A surface rich in charged side chains is hard to bind, because water already satisfies those groups and a partner must repay the cost of displacing it. The DUF1433 domain-containing protein from Priestia poses this problem, with nonpolar residues scattered among many glutamates, aspartates and lysines. All structures and binding outcomes here are computed from models, and none is measured.

The target, possibly one domain of the full protein: MSDQELAEQHGKKMKPAIKKLLKEQDINHFITSIHFEDDIYINPMGHIIVDGYVNNDPKYSFSADLLMTSKEVGSLSTSPELSEKFIDKDEEARLLKEAEEEDKQNSGK

The starting binder, a 67-residue minibinder: QKDEELLEELAELFKEAVRNGADYDEIRYIFEAFRSNGFSPTEILEAIRGNASSYRVLLKLVAEFLK

Predicted starting complex, target first:
Amino acid sequence: MSDQELAEQHGKKMKPAIKKLLKEQDINHFITSIHFEDDIYINPMGHIIVDGYVNNDPKYSFSADLLMTSKEVGSLSTSPELSEKFIDKDEEARLLKEAEEEDKQNSGK
Amino acid sequence: QKDEELLEELAELFKEAVRNGADYDEIRYIFEAFRSNGFSPTEILEAIRGNASSYRVLLKLVAEFLK
Repeated sequence: MSDQELAEQHGKKMKPAIKKLLKEQDINHFITSIHFEDDIYINPMGHIIVDGYVNNDPKYSFSADLLMTSKEVGSLSTSPELSEKFIDKDEEARLLKEAEEEDKQNSGK
Repeated sequence: QKDEELLEELAELFKEAVRNGADYDEIRYIFEAFRSNGFSPTEILEAIRGNASSYRVLLKLVAEFLK
């Protein structure tokens, strides 16, 4: 079996793990559908790449980086547009408020 | 205008490190470089906000800093 055929087999096996990671990050319940691109490939670093997108919109894209020797996803990258949908808006608001209060104490006091 | 140029340079380094999957120590080192050069958490967040992948990572670092 060729390296490419082995990579495709492994990438297909890893799709449930990739879905699990996406659902874990989807704290705002934005994802309604997940599409995996058919083209599973090996990058110049020798990693298996599985690409896709959510909600039938390619700008909400993701890329999983896999190693043949691992049963775990090595890394999962999401496009800036998709990543924004995963932000905890309440936590962001609290942190921005705290950062602004720190700035006021340092500048005006 | 040196401060604005340095902020942009550090922001690009941060975004590139996140994009390339750099480990936590490298990413934290770049955050500390912002801070040692006098940039506030607010300034850093604004410089990175246009890249939501990096922004998510930065929010975690800012949360740790503010504890």

Each design is made from the best so far, called the reference, and compared with it. The starting binder is the first reference, and it has no reliable modelled placement on the target.

The first design makes the swap L59Y in the binder's helix 4, where Leu59 has no contacts that can be assigned. On the matter of L59Y, predicted binding suffers. The tyrosine version is no more securely placed, so contacts cannot explain the decline, and the swap is dropped.

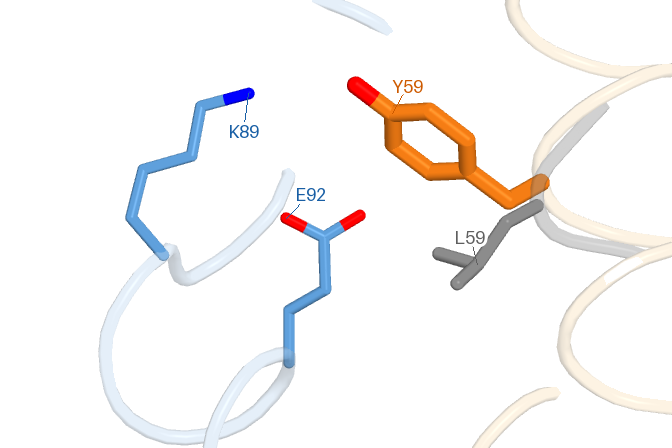
L59Y near target Lys89 and Glu92, with the old binder laid onto the new pose, the old side chain gray, the new one orange and target residues blue. Here and below, any dashes link polar atoms that lie close in one sampled model; the description keeps to bonds found in a majority of the models.

R49V replaces a long cation in helix 3, also without known partners, with a small branched group. Relative to the reference, it is predicted to disfavor complex formation. The binder still finds no dependable position. Losing positive charge near an acidic target may matter, though no contact shows this. Arg49 stays.

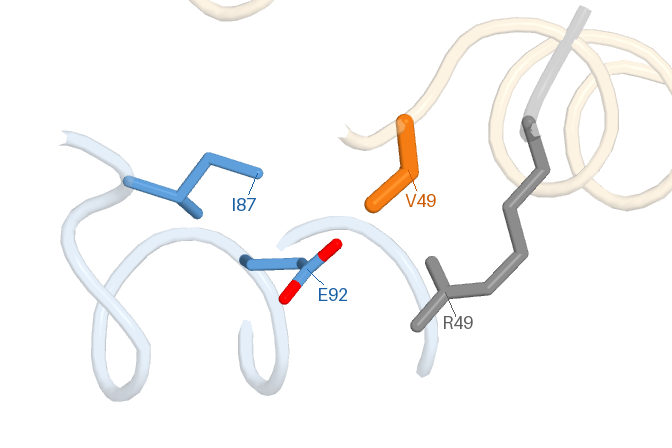
R49V with target Ile87 and Glu92.

The binder is next altered by P41G and L45F, both in helix 3, where neither original residue has an established contact. Its predicted grip on the target is thereby loosened. The placement remains uncertain and the two effects cannot be separated. Neither swap is kept.

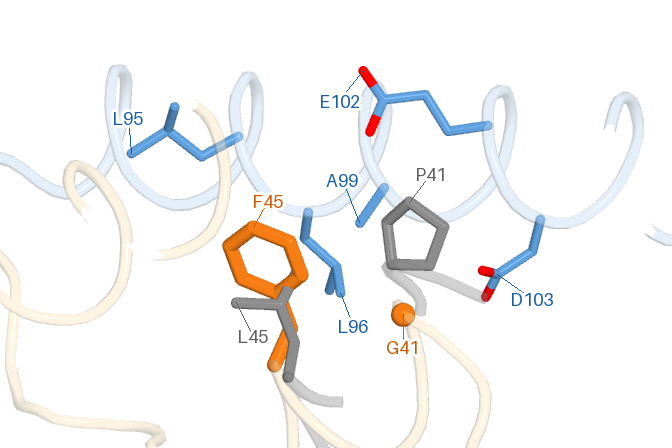
P41G and L45F with target Leu95, Leu96, Ala99, Glu102 and Asp103.

A52P sits near the start of helix 4, at an alanine with no assignable partner. Against the target, this design is a predicted improvement on the reference. The binder now settles into a defined position, with Pro52 against target Pro80, Ser83 and Glu84. Proline is well tolerated in a helix's first turn, and it may stiffen the backbone while offering a compact nonpolar surface. This design becomes the reference.

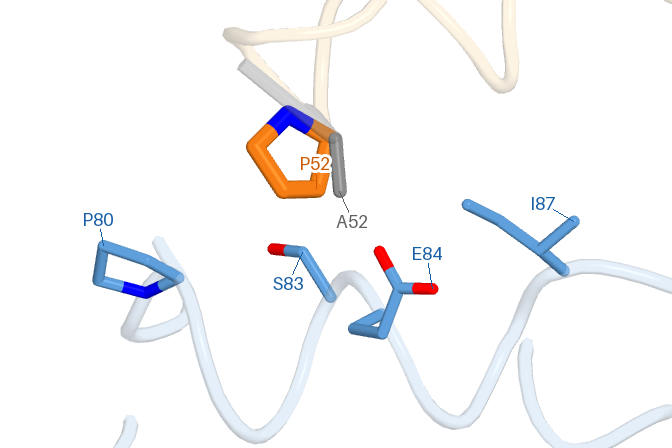
A52P with target Pro80, Ser83, Glu84 and Ile87.

T42H and L66Y come together. Thr42, in helix 3, hydrogen-bonds to target Asp103, while Leu66, at the end of helix 4, rests against target Glu98, Ala99 and Glu102. The predicted binding outlook is strongly negative. The model no longer places the binder with any certainty. Either ring could be too bulky for its site, and both swaps are discarded.

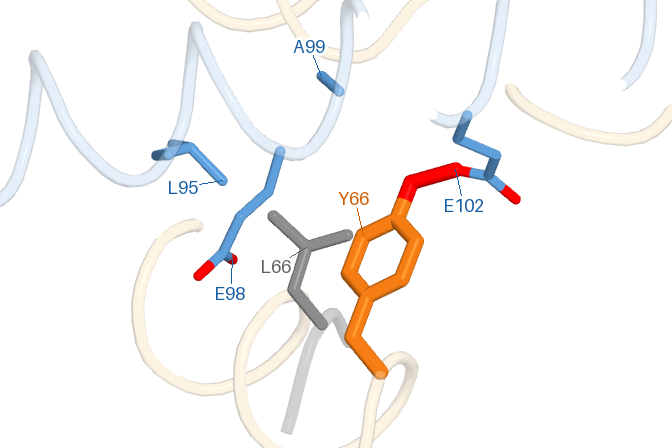
L66Y with target Leu95, Glu98, Ala99 and Glu102.

P41L changes the start of helix 3, where the proline only grazes target Ala99 and Asp103. Against the reference, it is predicted to win on binding by a wide margin. Leu41 lies against target Ala99 and Glu102, and both it and binder Thr42 gain backbone hydrogen bonds to Asp103. Leucine reaches farther than proline and has the backbone NH that proline lacks, which probably lets the helix end engage the carboxylate. The swap is carried forward.

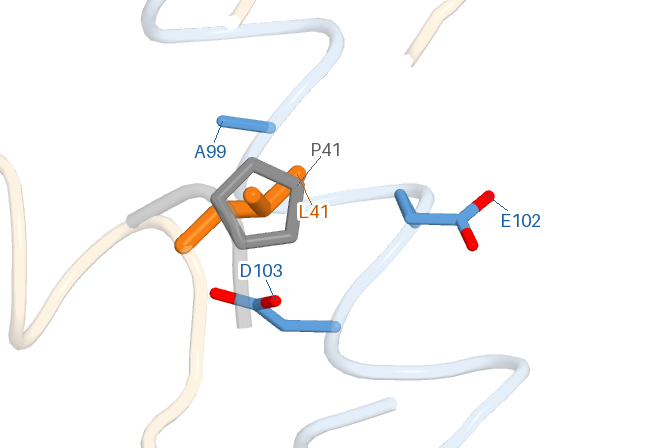
P41L with target Ala99, Glu102 and Asp103.

L66G removes the side chain that now leans on target Glu98 and Glu102. Predicted binding suffers badly. Gly66 keeps no lasting contact, which suggests that leucine's cover over the nonpolar stems of these glutamates is valuable, although glycine may also fray the helix. Leu66 stays.

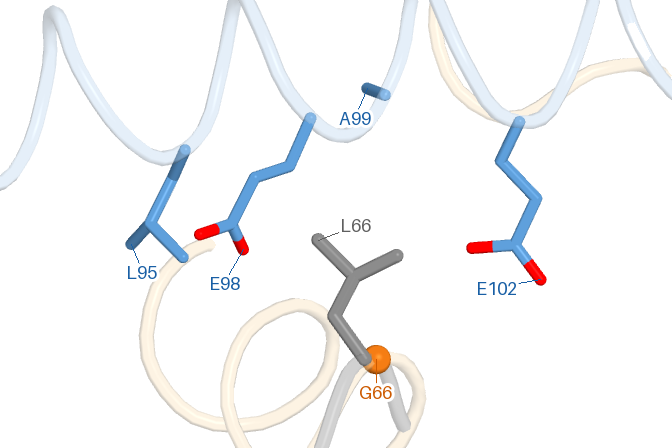
L66G with target Leu95, Glu98, Ala99 and Glu102.

The next design pairs L45M with S53P. Leu45, in helix 3, just brushes target Leu96 and Ala99, and Ser53, in helix 4, hydrogen-bonds to target Ser83 and the backbone of Thr78. Relative to the reference, the pair is predicted to favor complex formation strongly. Met45 settles onto target Leu96, and Pro53 onto Pro80 and Ser83. Binder Arg49 gains a salt bridge to target Glu84, while nearing the like charge of Lys89. Closer nonpolar fit seems to outweigh the lost hydrogen bonds, though neither swap can be credited alone. Both enter the reference.

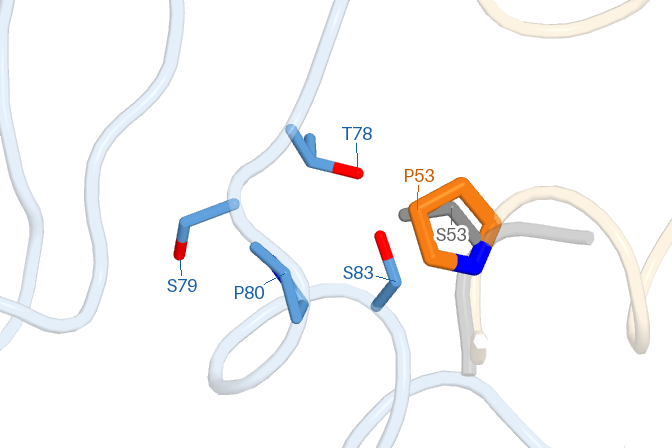
S53P with target Thr78, Ser79, Pro80 and Ser83.

The binder is then altered by S40A and R49I. Ser40, in the loop before helix 3, touches and hydrogen-bonds to target Asp103, and Arg49 forms salt bridges with target Glu84 and Glu92, close to Lys89. The modelled grip is thereby loosened. Ala40 still touches Asp103 but has no hydroxyl to offer, and Ile49 hardly reaches Glu92. Losing polar partners for these carboxylates is a plausible cause, with each swap's share unknown. Neither is kept.

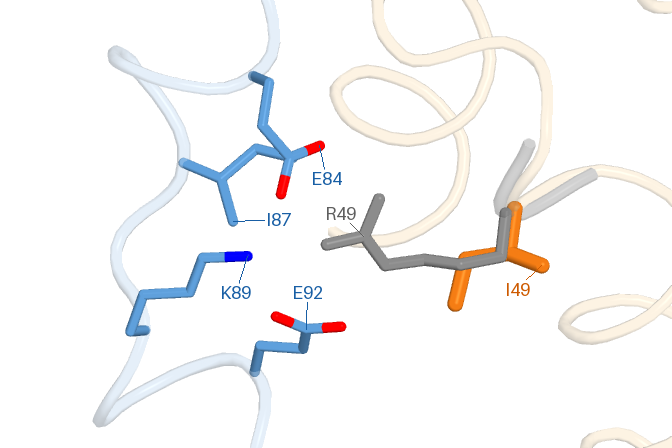
R49I with target Glu84, Ile87, Lys89 and Glu92.

R56L concerns a helix 4 arginine that hydrogen-bonds to target Gln25 and lies across Ser83, Phe86 and Ile87. The prediction is essentially no change from the reference. Leu56 covers the same patch without the hydrogen bond, and binder Arg49 moves away from both Glu84 and Lys89. Arginine's useful contribution here may therefore be mostly its packing. The reference keeps Arg56.

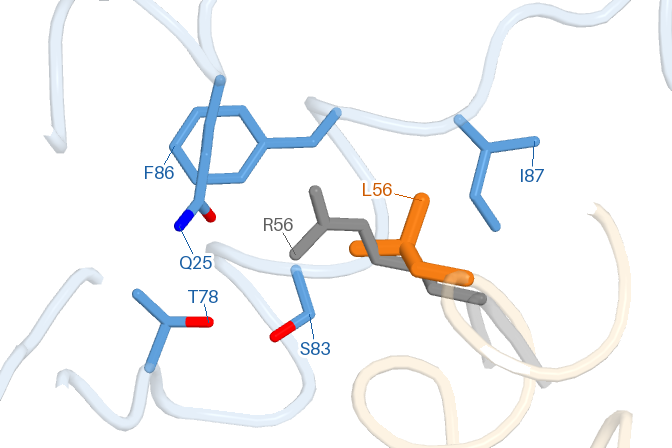
R56L with target Gln25, Thr78, Ser83, Phe86 and Ile87.

R56K and L66Y change that same arginine together with the leucine lying on target Glu98 and Glu102. The computed binding outlook is strongly negative. Lys56 retains the bond to Gln25 but leaves the Phe86 patch. Tyr66 touches Glu98 and Ala99 and hydrogen-bonds to their backbones and to Glu102. Binder Arg35 gains a salt bridge to target Glu102 and binder Val62 meets Leu95, but Ser40 loses Asp103 and Leu41 loses Glu102. The new polar contacts apparently cannot repay the disturbed packing, whichever swap is responsible. Both are dropped.

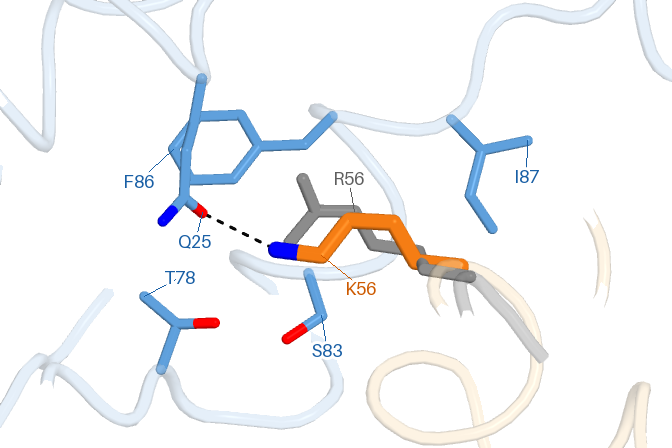
R56K with target Gln25, Thr78, Ser83, Phe86 and Ile87.

R56Q puts a shorter, neutral polar group in place of the arginine spanning target Gln25, Ser83, Phe86 and Ile87. Against the reference, it is predicted to lose on binding. Gln56 only skims these residues. Since leucine is tolerated, the problem is probably poor coverage of the patch rather than lost charge. The swap is not kept.

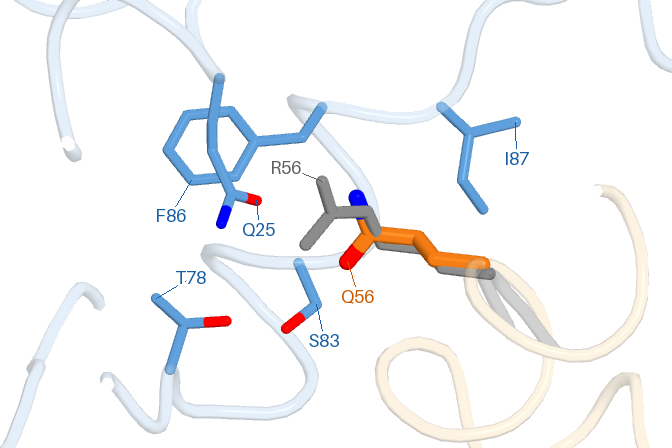
R56Q with target Gln25, Thr78, Ser83, Phe86 and Ile87.

M45Y changes the methionine resting on target Leu96. On the matter of this swap, predicted binding suffers severely. Tyr45 still meets Leu96, but binder Ser40 loses its hydrogen bond to Asp103, and Thr42 comes away from target Ala99 and Glu100. The rigid ring seems to prop helix 3 off the surface where flexible methionine fits. Met45 stays.

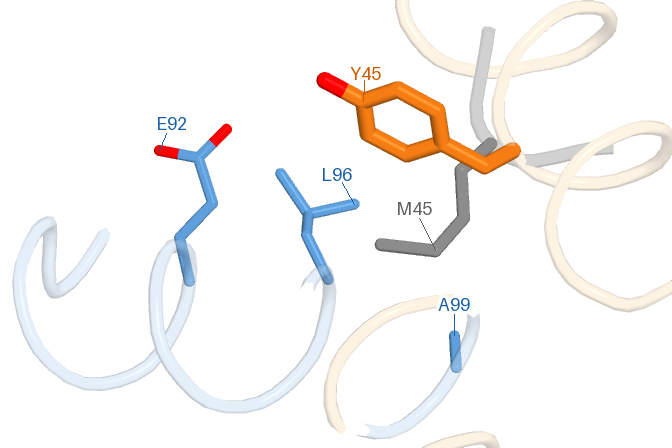
M45Y with target Glu92, Leu96 and Ala99.

D3R, S40K and R56L arrive together. Asp3, in helix 1, has no persistent target contact, Ser40 touches and hydrogen-bonds to Asp103, and Arg56 bonds to Gln25 while covering the Phe86 patch. Relative to the reference, the set is predicted to favor complex formation. Arg3 remains off the interface, Lys40 touches Asp103 without the hydrogen bond, and Leu56 covers Ser83, Phe86 and Ile87. These contacts do not explain the gain, and R56L alone is neutral. A less negative binder may suit this acidic surface. All three swaps are carried forward.

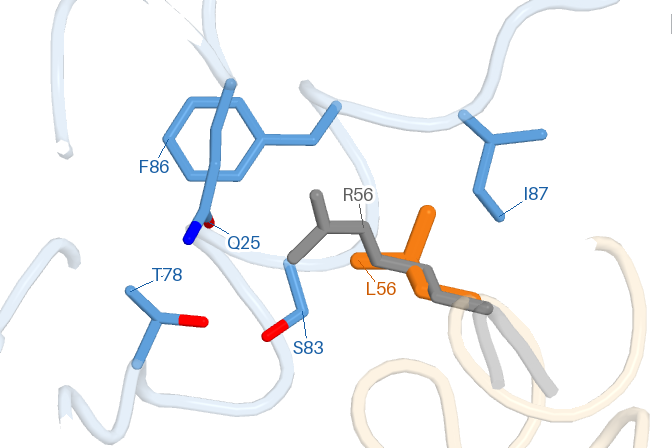
R56L with target Gln25, Thr78, Ser83, Phe86 and Ile87.

The binder is now altered by G38W, P53T and A63V. Gly38 is a loop residue with no regular target partner, while in helix 4 Pro53 meets target Pro80 and Ser83 and Ala63 meets Leu95. The predicted grip is thereby greatly loosened, and the binder's position becomes uncertain. A strained loop, the loss of proline's fit or crowding at Leu95 could each contribute. None of the swaps is retained.

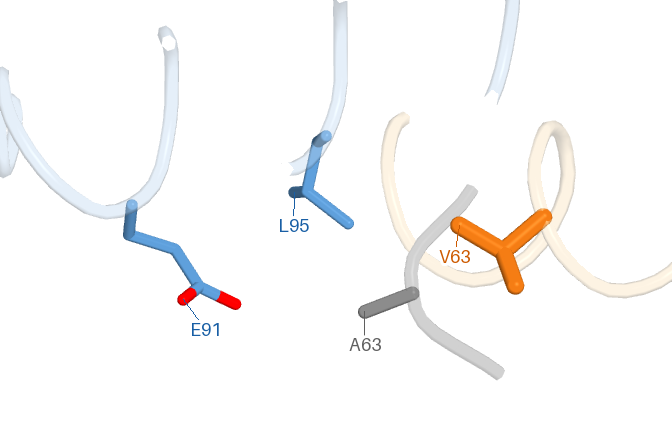
A63V with target Glu91 and Leu95, the variant laid onto the earlier design's pose.

R35H changes a helix 2 arginine in glancing contact with target Glu102 and Asp103. The computed result is about level with the reference. His35 makes no sustained contact, suggesting that this position is peripheral. The reference keeps Arg35.

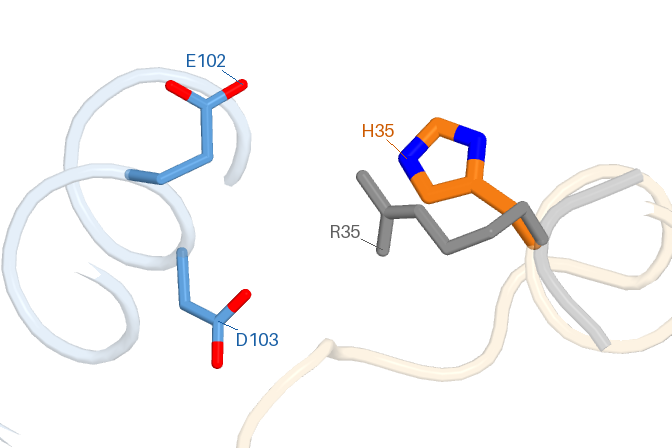
R35H with target Glu102 and Asp103.

K40S and T42I both border target Asp103. Lys40 lies against it, and Thr42 hydrogen-bonds to it through backbone and side chain while touching Ala99 and Glu100. The predicted binding outlook is neutral. Ile42 keeps the packing but loses those bonds, while Ser40 regains its own and binder Arg35 forms a salt bridge to Glu102. The gains may offset the losses, and the reference stands.

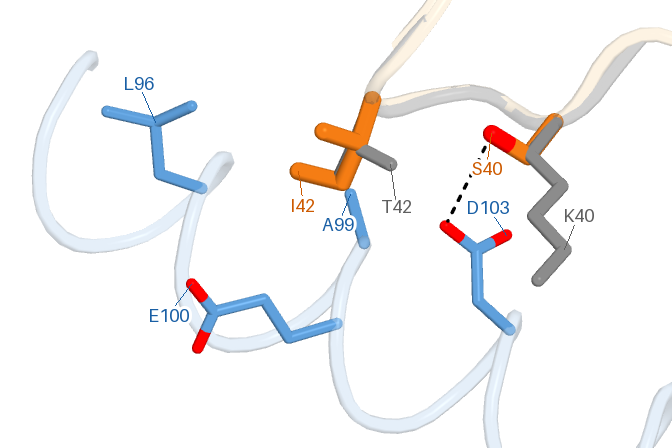
T42I and K40S with target Leu96, Ala99, Glu100 and Asp103.

Another design combines N37A, L41K and L56W. Asn37, in helix 2, has no stable target contact. Leu41 lies on Ala99 and Glu102 with its backbone bonded to Asp103, and Leu56 covers the Phe86 patch. Against the reference, this design is predicted to lose heavily, and it has no trustworthy placement. Charge at position 41 or bulk at 56 could spoil a close fit, but no swap is isolated. All are dropped.

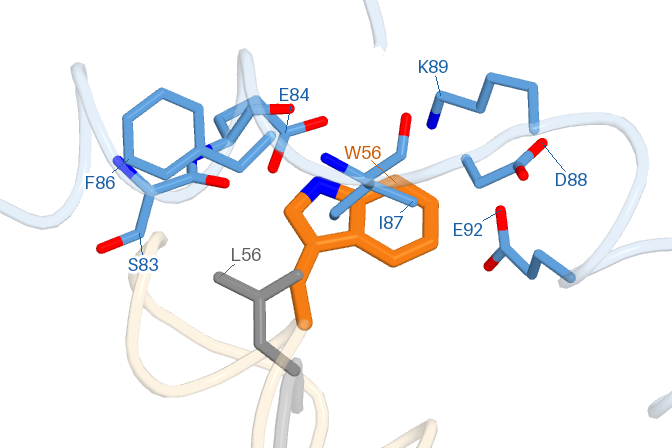
L56W with target Ser83, Glu84, Phe86, Ile87, Asp88, Lys89 and Glu92, the variant laid onto the earlier design's pose.

The best design overall carries D3R, S40K, P41L, L45M, A52P, S53P and R56L. It has a confidently modelled interface and is predicted to bind far better than the start.

Its sequence: QKREELLEELAELFKEAVRNGADYDEIRYIFEAFRSNGFKLTEIMEAIRGNPPSYLVLLKLVAEFLK

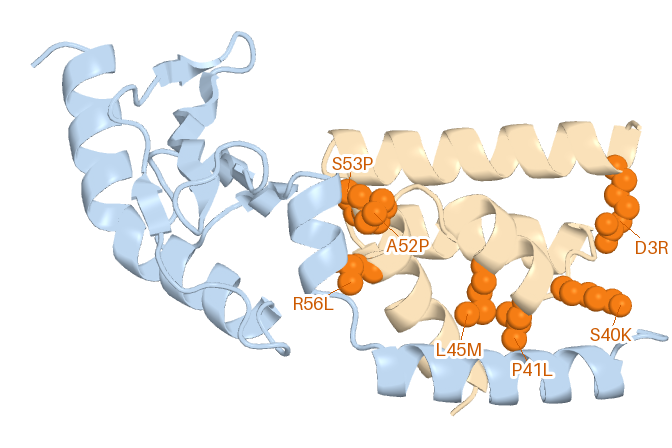
The whole final complex, with the target pale blue, the binder pale orange and side chains that differ from the start as orange spheres.

The predictions favor a binder that lays close-fitting nonpolar side chains along this acidic, mostly helical site. At one end, binder Pro52 and Pro53 meet target Pro80 and Ser83, and position 56 needs to cover Phe86 and Ile87, as leucine or arginine does. In the middle, Met45 meets target Leu96, Leu59 and Ala63 meet Leu95, and Tyr55 touches Ile87 and hydrogen-bonds to Glu92, although Tyr55 is never varied. At the other end, Leu41, Phe65 and Leu66 gather around target Glu102, with Leu41 also on Ala99 and Leu66 on Glu98.

Among polar features, the predictions favor a free backbone NH at binder position 41 and a hydroxyl at 40 or 42 for target Asp103. Arg49 is worth keeping, and extra positive charge may help, though neither effect is cleanly tied to a contact. The models argue against proline at 41, tyrosine at 45, glutamine at 56 and glycine at 66. Tyrosine at 66, tryptophan at 56 and lysine at 41 or 56 are suspect, but appear only alongside other swaps. Added hydrogen bonds deserve caution wherever they come at the expense of packing.